# Tuning a VHH against a sensory transduction regulator, swap by swap

The target is a sensory transduction regulator from Caloramator (the sequence may be just one domain of it), and the binder is a nanobody of 113 residues.

Target sequence: MEIDAKALVLMKRENGVLQEELGSYEIEEGLNLVYKAYVEDGKVYLFLTTKDDVTDEEFTQIYDMYDIEKYSQMGYKVEEIDDEYNPMWCVELDFVDDHEEMQERLNDVILFHNDEMNRIYEEIR

Starting nanobody: EVQLVESGGGVVQPGGSLRLSCVASRIDVRYHIMAWYRQTPGNQRDWLATILTRGFTIYADSVKGRFTVSRDNAKNTVYLQMNSLRPEDTALYYCRDLNRDYWGQGTLVTVSS

Predicted starting complex, target first:
């Protein structure tokens, strides 16, 4: 299959507990890079990682090469997530009720992450 | 491979306007996040403006209200409209494809009285 078109489900989270499904969104490419996602206080928290396990050397190289500044230049907040086996970032974006717009925003962020990872892998692998 | 070619730079008086063009090849600008940067001698490239794939635009505080980024999908071109230019806007201006992390060669803008 060319693309895994499986859906990303956004669940509302309140006080650390997942509540109800807020929407299901078709992701064109890169869904395998999504570790988890949820909505809390009107914000989507989207956790993005690598496609496979990385070596200790790759772990450091990926964090060093990942251009986190690009996210602020796209209007998103992002932070590196510590204490995970593989590199991980959390991207924060607004939750929007319009299904089509929410889907487009999710795809935009996930595709960007996928492209960034491909760029890095081309250099280190 | 992706190619980005900037044009439209030149010499202009303070308070004047210029429109820069970035013509892309081997990508479709509709589906890429495109941005403008500038660089003065001895400094890092400064981000100026971004146009997202859905057409939303984002600006650095230093140019907000004076610069406008836009896109013409039929010409596969991204524009930077620069108004109310100041001497400190003198720089080499670059177009960048953020998805592919590819840069143009730049176009020079000189604002002098």
């Amino acid at each position: 299959m060319e693309i895994d078109a499986k859906a990303l489900v956004l669940m509302k989270r309140e006080n650390g507990v997942l509540q109800e499904e807020l929407g299901s969104y078709e992701i064109e490419e890169g869904l395998n890079l999504v570790y988890k996602a949820y909505v809390e206080d009107g914000k989507v928290y989207l956790f993005l990682t690598t496609k496979d396990d990385v070596t200790d050397e790759e772990f450091t190289q990926i964090y060093d090469m990942y251009d986190i500044e690009k996210y602020s230049q796209m209007g998103y907040k992002v932070e590196e997530i510590d204490d995970e086996y593989n590199p991980m970032w959390c991207v924060e974006l607004d939750f929007v009720d319009d299904h089509e717009e929410m889907q487009e925003r999710l795809n935009d962020v996930i595709l960007f992450h996928n492209d960034e990872m491909n760029r890095i892998y081309e250099e280190i692998r | 491979e992706v190619q980005l070619v900037e044009s439209g730079g030149g010499v202009v008086q303070p308070g004047g306007s210029l429109r820069l063009s970035c013509v892309a090849s081997r990508i479709d600008v509709r589906y890429h996040i495109m941005a403008w940067y500038r660089q003065t001698p001895g400094n890092q490239r400064d981000w100026l403006a971004t146009i997202l794939t859905r057409g939303f635009t984002i600006y650095a505080d230093s140019v907000k209200g004076r610069f406008t980024v836009s896109r013409d999908n039929a010409k596969n071109t991204v524009y930077l409209q620069m108004n109310s230019l100041r001497p400190e806007d003198t720089a080499l201006y670059y177009c960048r494809d953020l998805n592919r992390d590819y840069w143009g060669q730049g176009t020079l803008v000189t604002v002098s009285s």

Binder residues are counted straight along the chain shown, not in an antibody numbering scheme. Structures and outcomes alike were computed, not measured, so whether any of these designs really binds is unknown.

The site is mostly helical. One part holds the target's K70, Q73 and M74, and another holds D108, D115 and R119, with E104 nearby. It mixes charged residues with a few greasy ones. In the starting model, the binder's I33, L52 and I58 lay against M74, while Y37, W47 and T50 gathered around Q73. T53 and R54 from CDR2 reached D108. In CDR3, L98 met K70, N99 met D115, and D101 sat between K70 and R119.

Each design below was one swap made on the parent sequence, meaning the best design up to that point.

## 1. N99->S

N99 sits in CDR3, where it hydrogen-bonded to the target's D115 and rested against it. Serine is also polar, but shorter. The swap was predicted to be deleterious, so the parent sequence stayed as it was. The model gave no dependable placement for S99, so its contacts can't be read. A likely reason is reach: the smaller side chain may fall short of D115.

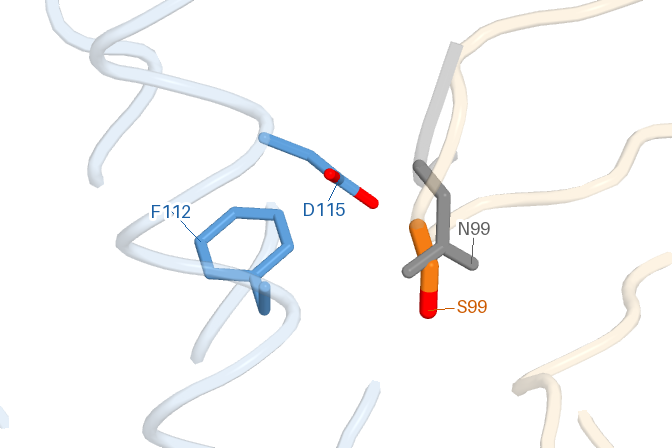
Close-up of N99->S, with the old side chain in gray, the new one in orange and the target's F112 and D115 in blue. Dashes in these pictures mark polar contacts in a single prediction; the text goes by what most predictions agree on, which may be fewer bonds.

## 2. D101->L

D101, late in CDR3, formed salt bridges with the target's K70 and R119 and also lay against R119. Leucine is similar in size but nonpolar. The modelled interaction got much weaker, and the parent sequence was kept. No trustworthy pose came back for L101. Presumably a greasy side chain is a poor partner for two positively charged residues, since it can offer them neither a charge nor a hydrogen bond.

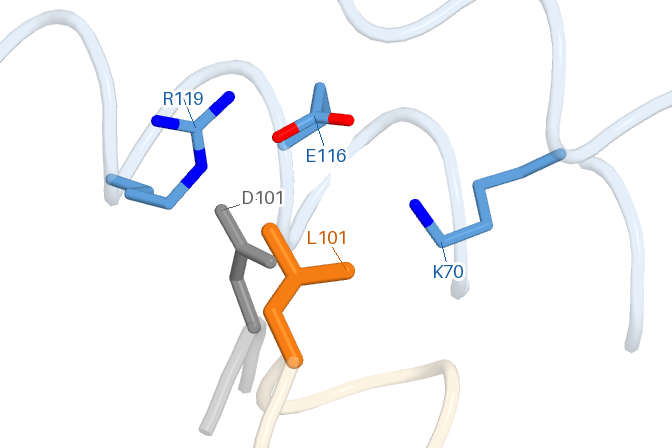
Close-up of D101->L, with the target's K70, E116 and R119.

## 3. R100->Y

R100 is the CDR3 residue between N99 and D101, and in the parent sequence it only grazed the target's D115. Tyrosine trades its positive charge for an aromatic ring. This design was predicted to bind far worse and was dropped. The pose was too uncertain to interpret, and so slight a contact doesn't explain so large a drop. Losing a positive charge near an acidic residue may be part of it.

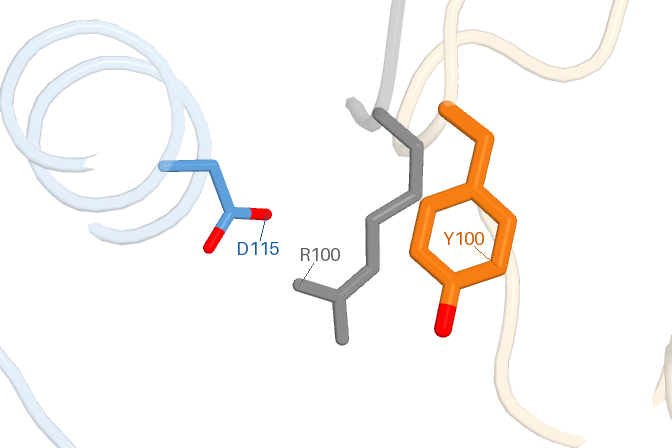
Close-up of R100->Y, with the target's D115.

## 4. I33->L

I33, the CDR1 contact, lay against the target's M74. Leucine has the same atoms in a differently branched side chain. Even so, the swap was predicted to diminish binding, and the parent sequence carried on unchanged. L33 had no reliably modelled position. As greasiness and size barely differ, the change of shape is the likeliest culprit, though no contact confirms it.

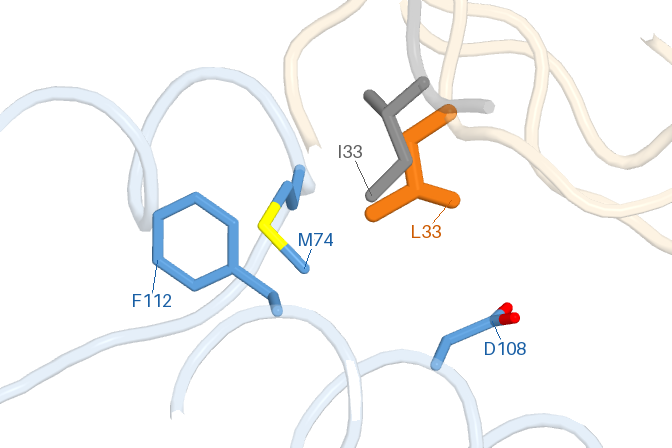
Close-up of I33->L, with the target's M74, D108 and F112.

## 5. D101->Y

Back at D101, with its salt bridges to the target's K70 and R119, this design brought in tyrosine, which is uncharged and much larger but still has a hydroxyl. It was predicted to be strongly deleterious, and the parent sequence stood. Again the model could not place the new residue with confidence. Tyrosine can still hydrogen-bond, so its bulk may be what doesn't fit between those partners.

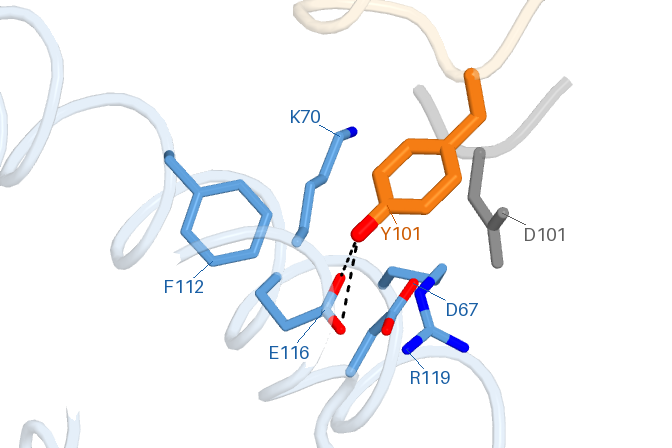
Close-up of D101->Y, with the target's D67, K70, F112, E116 and R119.

## 6. D101->N

The same aspartate, still paired with K70 and R119, was next replaced by asparagine, which has nearly the same size and shape but no charge. The swap was predicted to be neutral, and the parent sequence was retained. N101 hydrogen-bonded to the target's K70, while the contacts with R119 were gone. That suggests a compact polar side chain can serve here even without the negative charge.

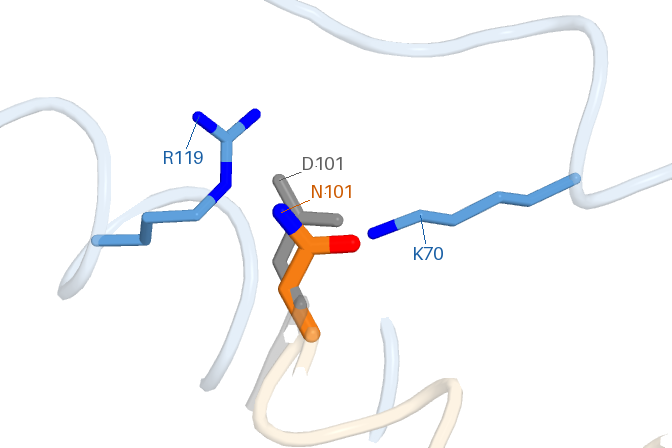
Close-up of D101->N, with the target's K70 and R119.

## 7. T53->Y

T53, in CDR2, hydrogen-bonded to the target's D108. Tyrosine is far larger and aromatic. This swap was predicted to boost binding by a large margin, and it became part of the new parent sequence. Y53 lay across D108, L111 and F112. Elsewhere, L52 now reached Y76 and R54 formed a salt bridge with E28, while N99 kept its hydrogen bond to D115 but no longer rested against it. The probable gain is the aromatic ring covering greasy L111 and F112, which threonine had not touched.

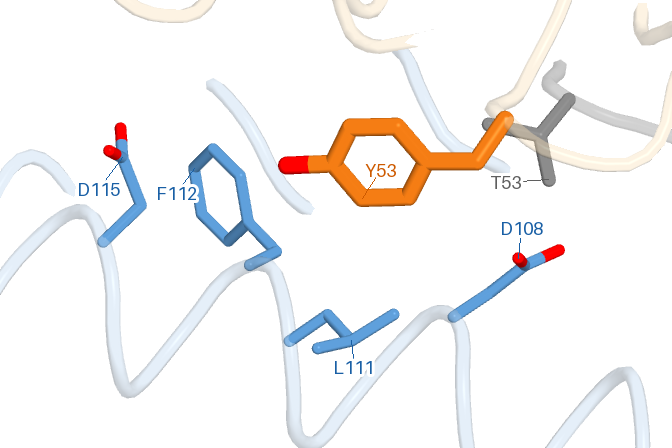
Close-up of T53->Y, with the target's D108, L111, F112 and D115.

## 8. F56->Y

F56, also in CDR2, was nestled against the target's E101, E104 and R105. Tyrosine keeps the ring and adds a hydroxyl. The modelled interaction became far weaker, so F56 stayed. Y56 made only slight contact with E101 and R105, and two neighbors lost ground as well: L52 let go of Y76, and Y53 of L111. The contacts show what was lost, but not why one added hydroxyl should cost so much.

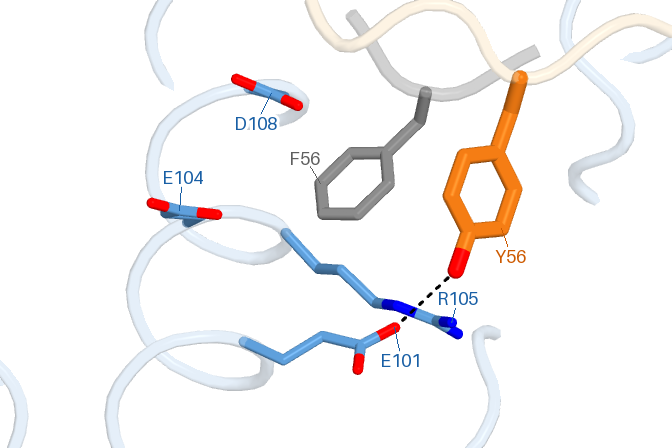
Close-up of F56->Y, with the target's E101, E104, R105 and D108.

## 9. N99->Y

In the new parent sequence, N99 still hydrogen-bonded to the target's D115. Here it gave way to tyrosine, a much bigger polar residue. The design was predicted to bind far worse, and N99 was kept. Its pose was not dependable enough to read. Serine was smaller than asparagine and this was larger, so the position seems to be sensitive to size in both directions.

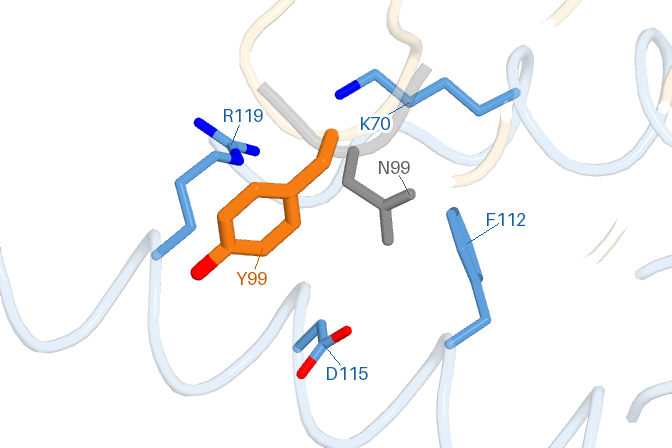
Close-up of N99->Y, with the target's K70, F112, D115 and R119.

## 10. Y53->D

Y53 was now covering the target's D108, L111 and F112. This swap put a small, negatively charged aspartate in its place. It was predicted to be severely deleterious, and the tyrosine remained. No credible pose emerged. Aspartate brings a like charge toward D108 and has no greasy surface for L111 and F112, so either factor could be to blame.

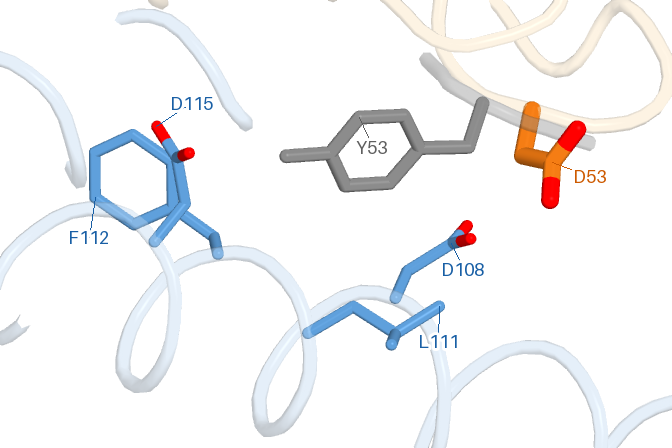
Close-up of Y53->D, with the variant laid onto the earlier design's pose, and the target's D108, L111, F112 and D115.

## 11. L52->V

L52 in CDR2 sat against the target's M74 and Y76. Valine is just as greasy in kind, but shorter. Predicted binding fell sharply, and the parent sequence kept its leucine. The position of V52 could not be modelled reliably. The shorter side chain probably fills less of the space beside M74 and Y76.

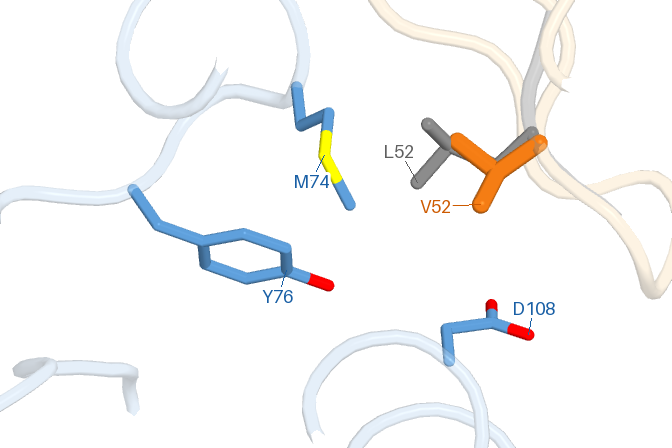
Close-up of L52->V, with the target's M74, Y76 and D108.

## 12. I33->E

By this stage I33 touched both M74 and F112 on the target. Glutamate swaps its greasy surface for a negative charge. The design was predicted to bind much worse, and isoleucine stayed. The model offered no firm placement for E33. A charged group facing two greasy side chains is a plausible reason.

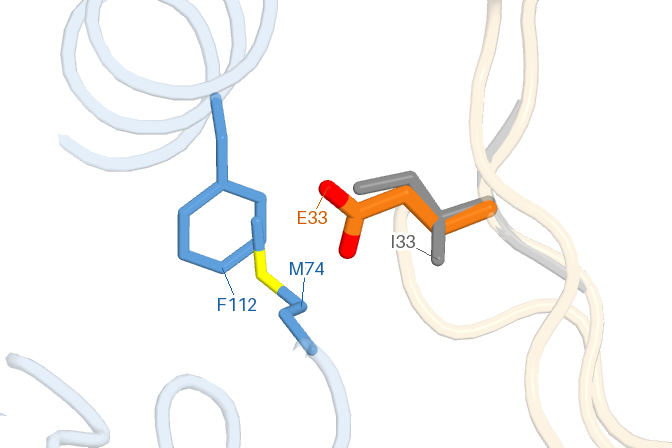
Close-up of I33->E, with the variant laid onto the earlier design's pose, and the target's M74 and F112.

## 13. L98->E

L98 in CDR3 hydrogen-bonded to the target's K70 through its own backbone, and its side chain lay against the same lysine. Glutamate would put a negative charge beside that positive one. The swap was predicted to be strongly deleterious and was not carried forward. With no pose worth trusting, the contacts don't explain it. On charge alone, one might have expected the opposite.

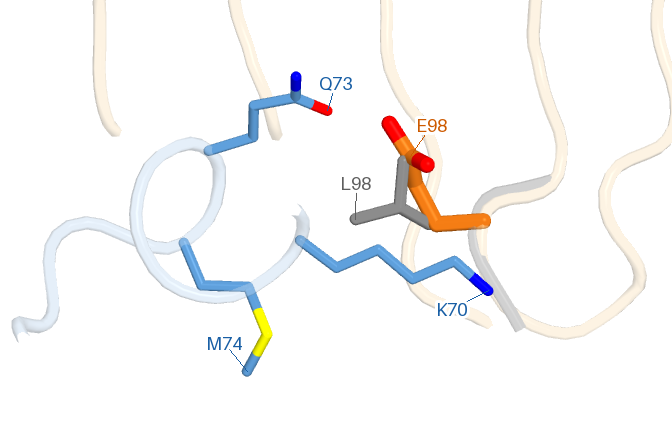
Close-up of L98->E, with the variant laid onto the earlier design's pose, and the target's K70, Q73 and M74.

## 14. T50->V

The side chain of T50, in CDR2, hydrogen-bonded to the backbone of the target's Q73 and also rested against that residue. Valine has almost the same shape but lacks the hydroxyl. The modelled interaction got far weaker, and threonine was kept. V50's placement was left unresolved. Because the two residues are so alike in size, the lost hydrogen bond is the most likely cause.

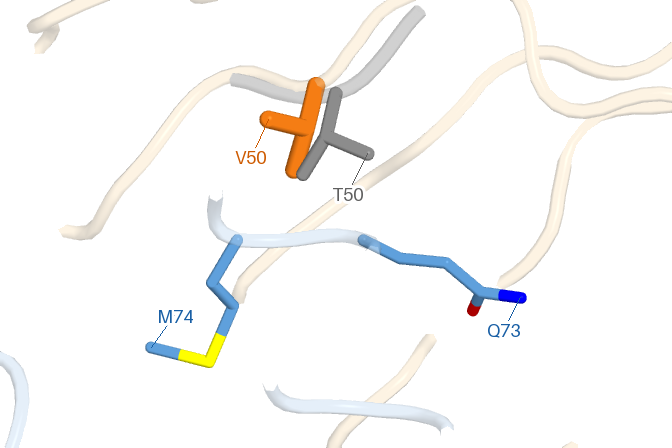
Close-up of T50->V, with the target's Q73 and M74.

## 15. I58->N

I58, at the far end of CDR2, lay against the target's M74 and G75. Asparagine is polar and similar in size. The swap was predicted to be beneficial, and the parent sequence now carried it alongside Y53. N58 still touched M74 and G75, and its side chain added hydrogen bonds to the backbone of S72 and Q73. T50 also reached M74, and L52 reached D108. The new hydrogen bonds, made without giving up the old contacts, are the probable reason.

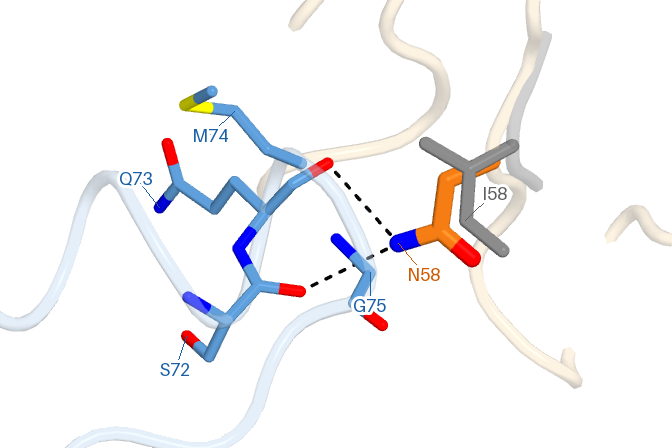
Close-up of I58->N, with the target's S72, Q73, M74 and G75.

## 16. Y53->K

Y53 still covered the target's D108, L111 and F112. Lysine is long and flexible, with a positive charge that might have suited D108. The design was nonetheless predicted to bind far worse, and the tyrosine stayed. K53 could not be placed with any assurance. A possible attraction to D108 apparently did not make up for losing the aromatic ring near L111 and F112.

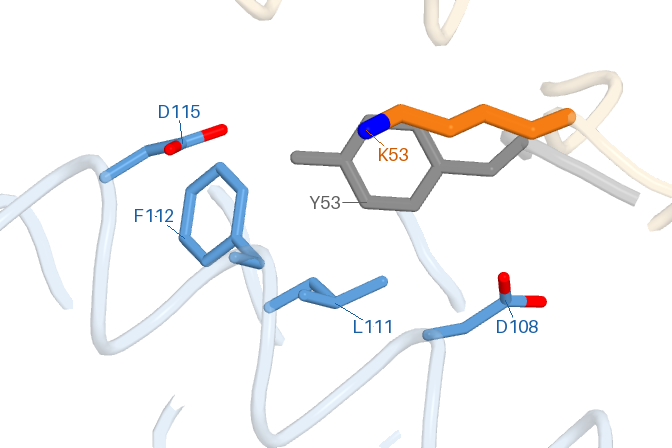
Close-up of Y53->K, with the target's D108, L111, F112 and D115.

## 17. F56->R

F56 remained against the target's E101, E104 and R105. Arginine replaces its ring with a long, positively charged chain. The change was predicted to make next to no difference, so the parent sequence kept phenylalanine. R56 hydrogen-bonded to Y76 and lay against R105 despite their like charges. T50 lost its contact with M74, and R54 no longer rested against D108. The new hydrogen bond may have offset the lost packing.

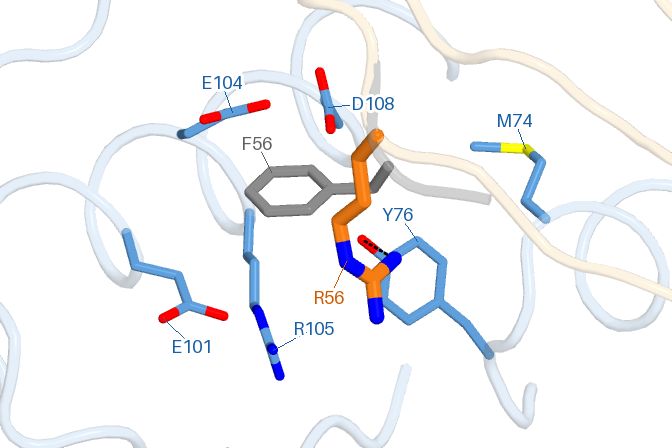
Close-up of F56->R, with the target's M74, Y76, E101, E104, R105 and D108.

## 18. Y53->S

Once more the tyrosine over D108, L111 and F112 was replaced, this time by small, polar serine. The swap was predicted to diminish binding greatly, and Y53 was retained. The pose was readable here: S53 hydrogen-bonded to the target's D108 through its backbone but no longer touched L111 or F112. R54 exchanged its salt bridge with E28 for one with E104, and N99 settled against D115 again. Those gains evidently didn't replace the lost aromatic surface.

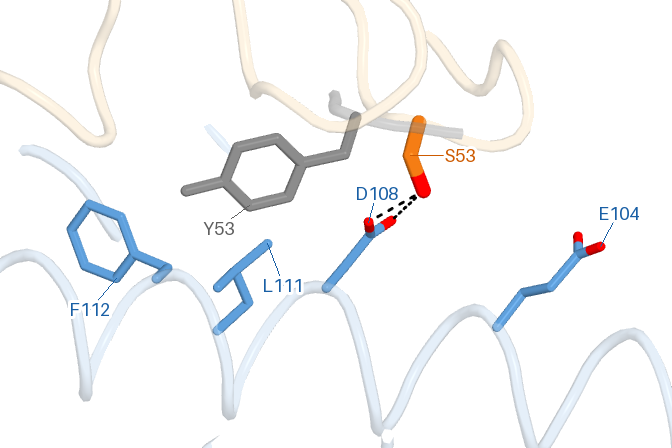
Close-up of Y53->S, with the target's E104, D108, L111 and F112.

## 19. R54->F

R54 in CDR2 formed salt bridges with the target's E28 and D108 and lay against E104 and D108. Phenylalanine gives up the charge for an aromatic ring. The design was predicted to bind better, and the swap was adopted. F54 rested against E104, N107 and D108, and its backbone hydrogen-bonded to D108, as did that of Y53. The ring's broader packing may outweigh the lost salt bridges, though the contacts alone don't settle that.

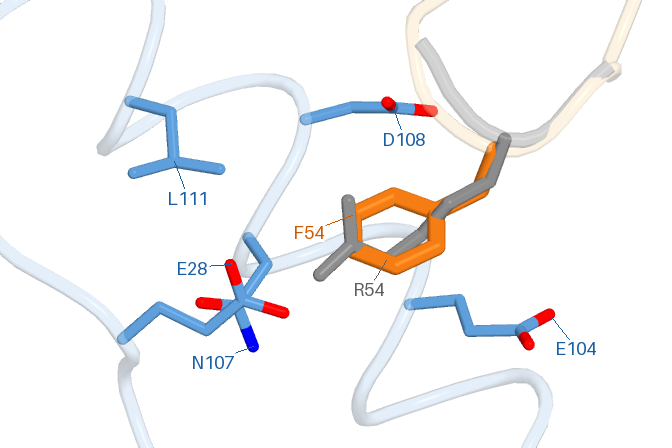
Close-up of R54->F, with the target's E28, E104, N107, D108 and L111.

## The best design overall

The last design was also the best overall. It differs from the starting nanobody by T53->Y, R54->F and I58->N, and is predicted to bind far better than it.

Final nanobody: EVQLVESGGGVVQPGGSLRLSCVASRIDVRYHIMAWYRQTPGNQRDWLATILYFGFTNYADSVKGRFTVSRDNAKNTVYLQMNSLRPEDTALYYCRDLNRDYWGQGTLVTVSS

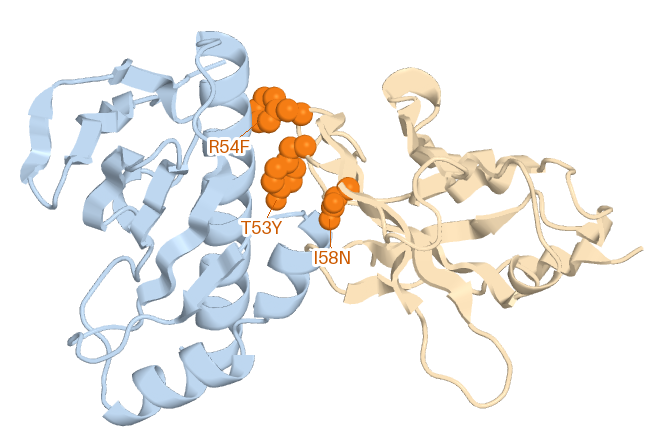
The whole final complex, with the target in pale blue, the binder in pale orange and the side chains that differ from the start shown as orange spheres.

## What this target wants from a binder

The predictions favor a CDR2 that does most of the work. Position 53 wants tyrosine, set over the target's D108, L111 and F112: threonine, serine, lysine and aspartate all ranked far below it, so neither small size nor charge of either sign substituted for the ring. Next to it, phenylalanine at 54 was preferred to arginine, even with acidic residues around.

Around the target's Q73 and M74, the favored side chains combine polar groups with greasy ones. Threonine at 50 and asparagine at 58 can hydrogen-bond to the target's backbone, and removing the hydroxyl at 50 was costly. Leucine at 52 and isoleucine at 33 suit M74, and even close relatives did worse: valine at 52, leucine at 33. A negative charge at 33 is best avoided.

In CDR3, the modelled preference is for compact polar residues near charged partners. Asparagine at 99 suited D115 better than serine or tyrosine did. At 101, aspartate and asparagine looked interchangeable, while leucine and tyrosine were poor. Arginine at 100 and leucine at 98 are worth keeping, though only one replacement was tried at each and the reasons are unclear. Position 56 is the puzzle: phenylalanine and arginine came out level, yet tyrosine fell far behind, so it supports no simple rule.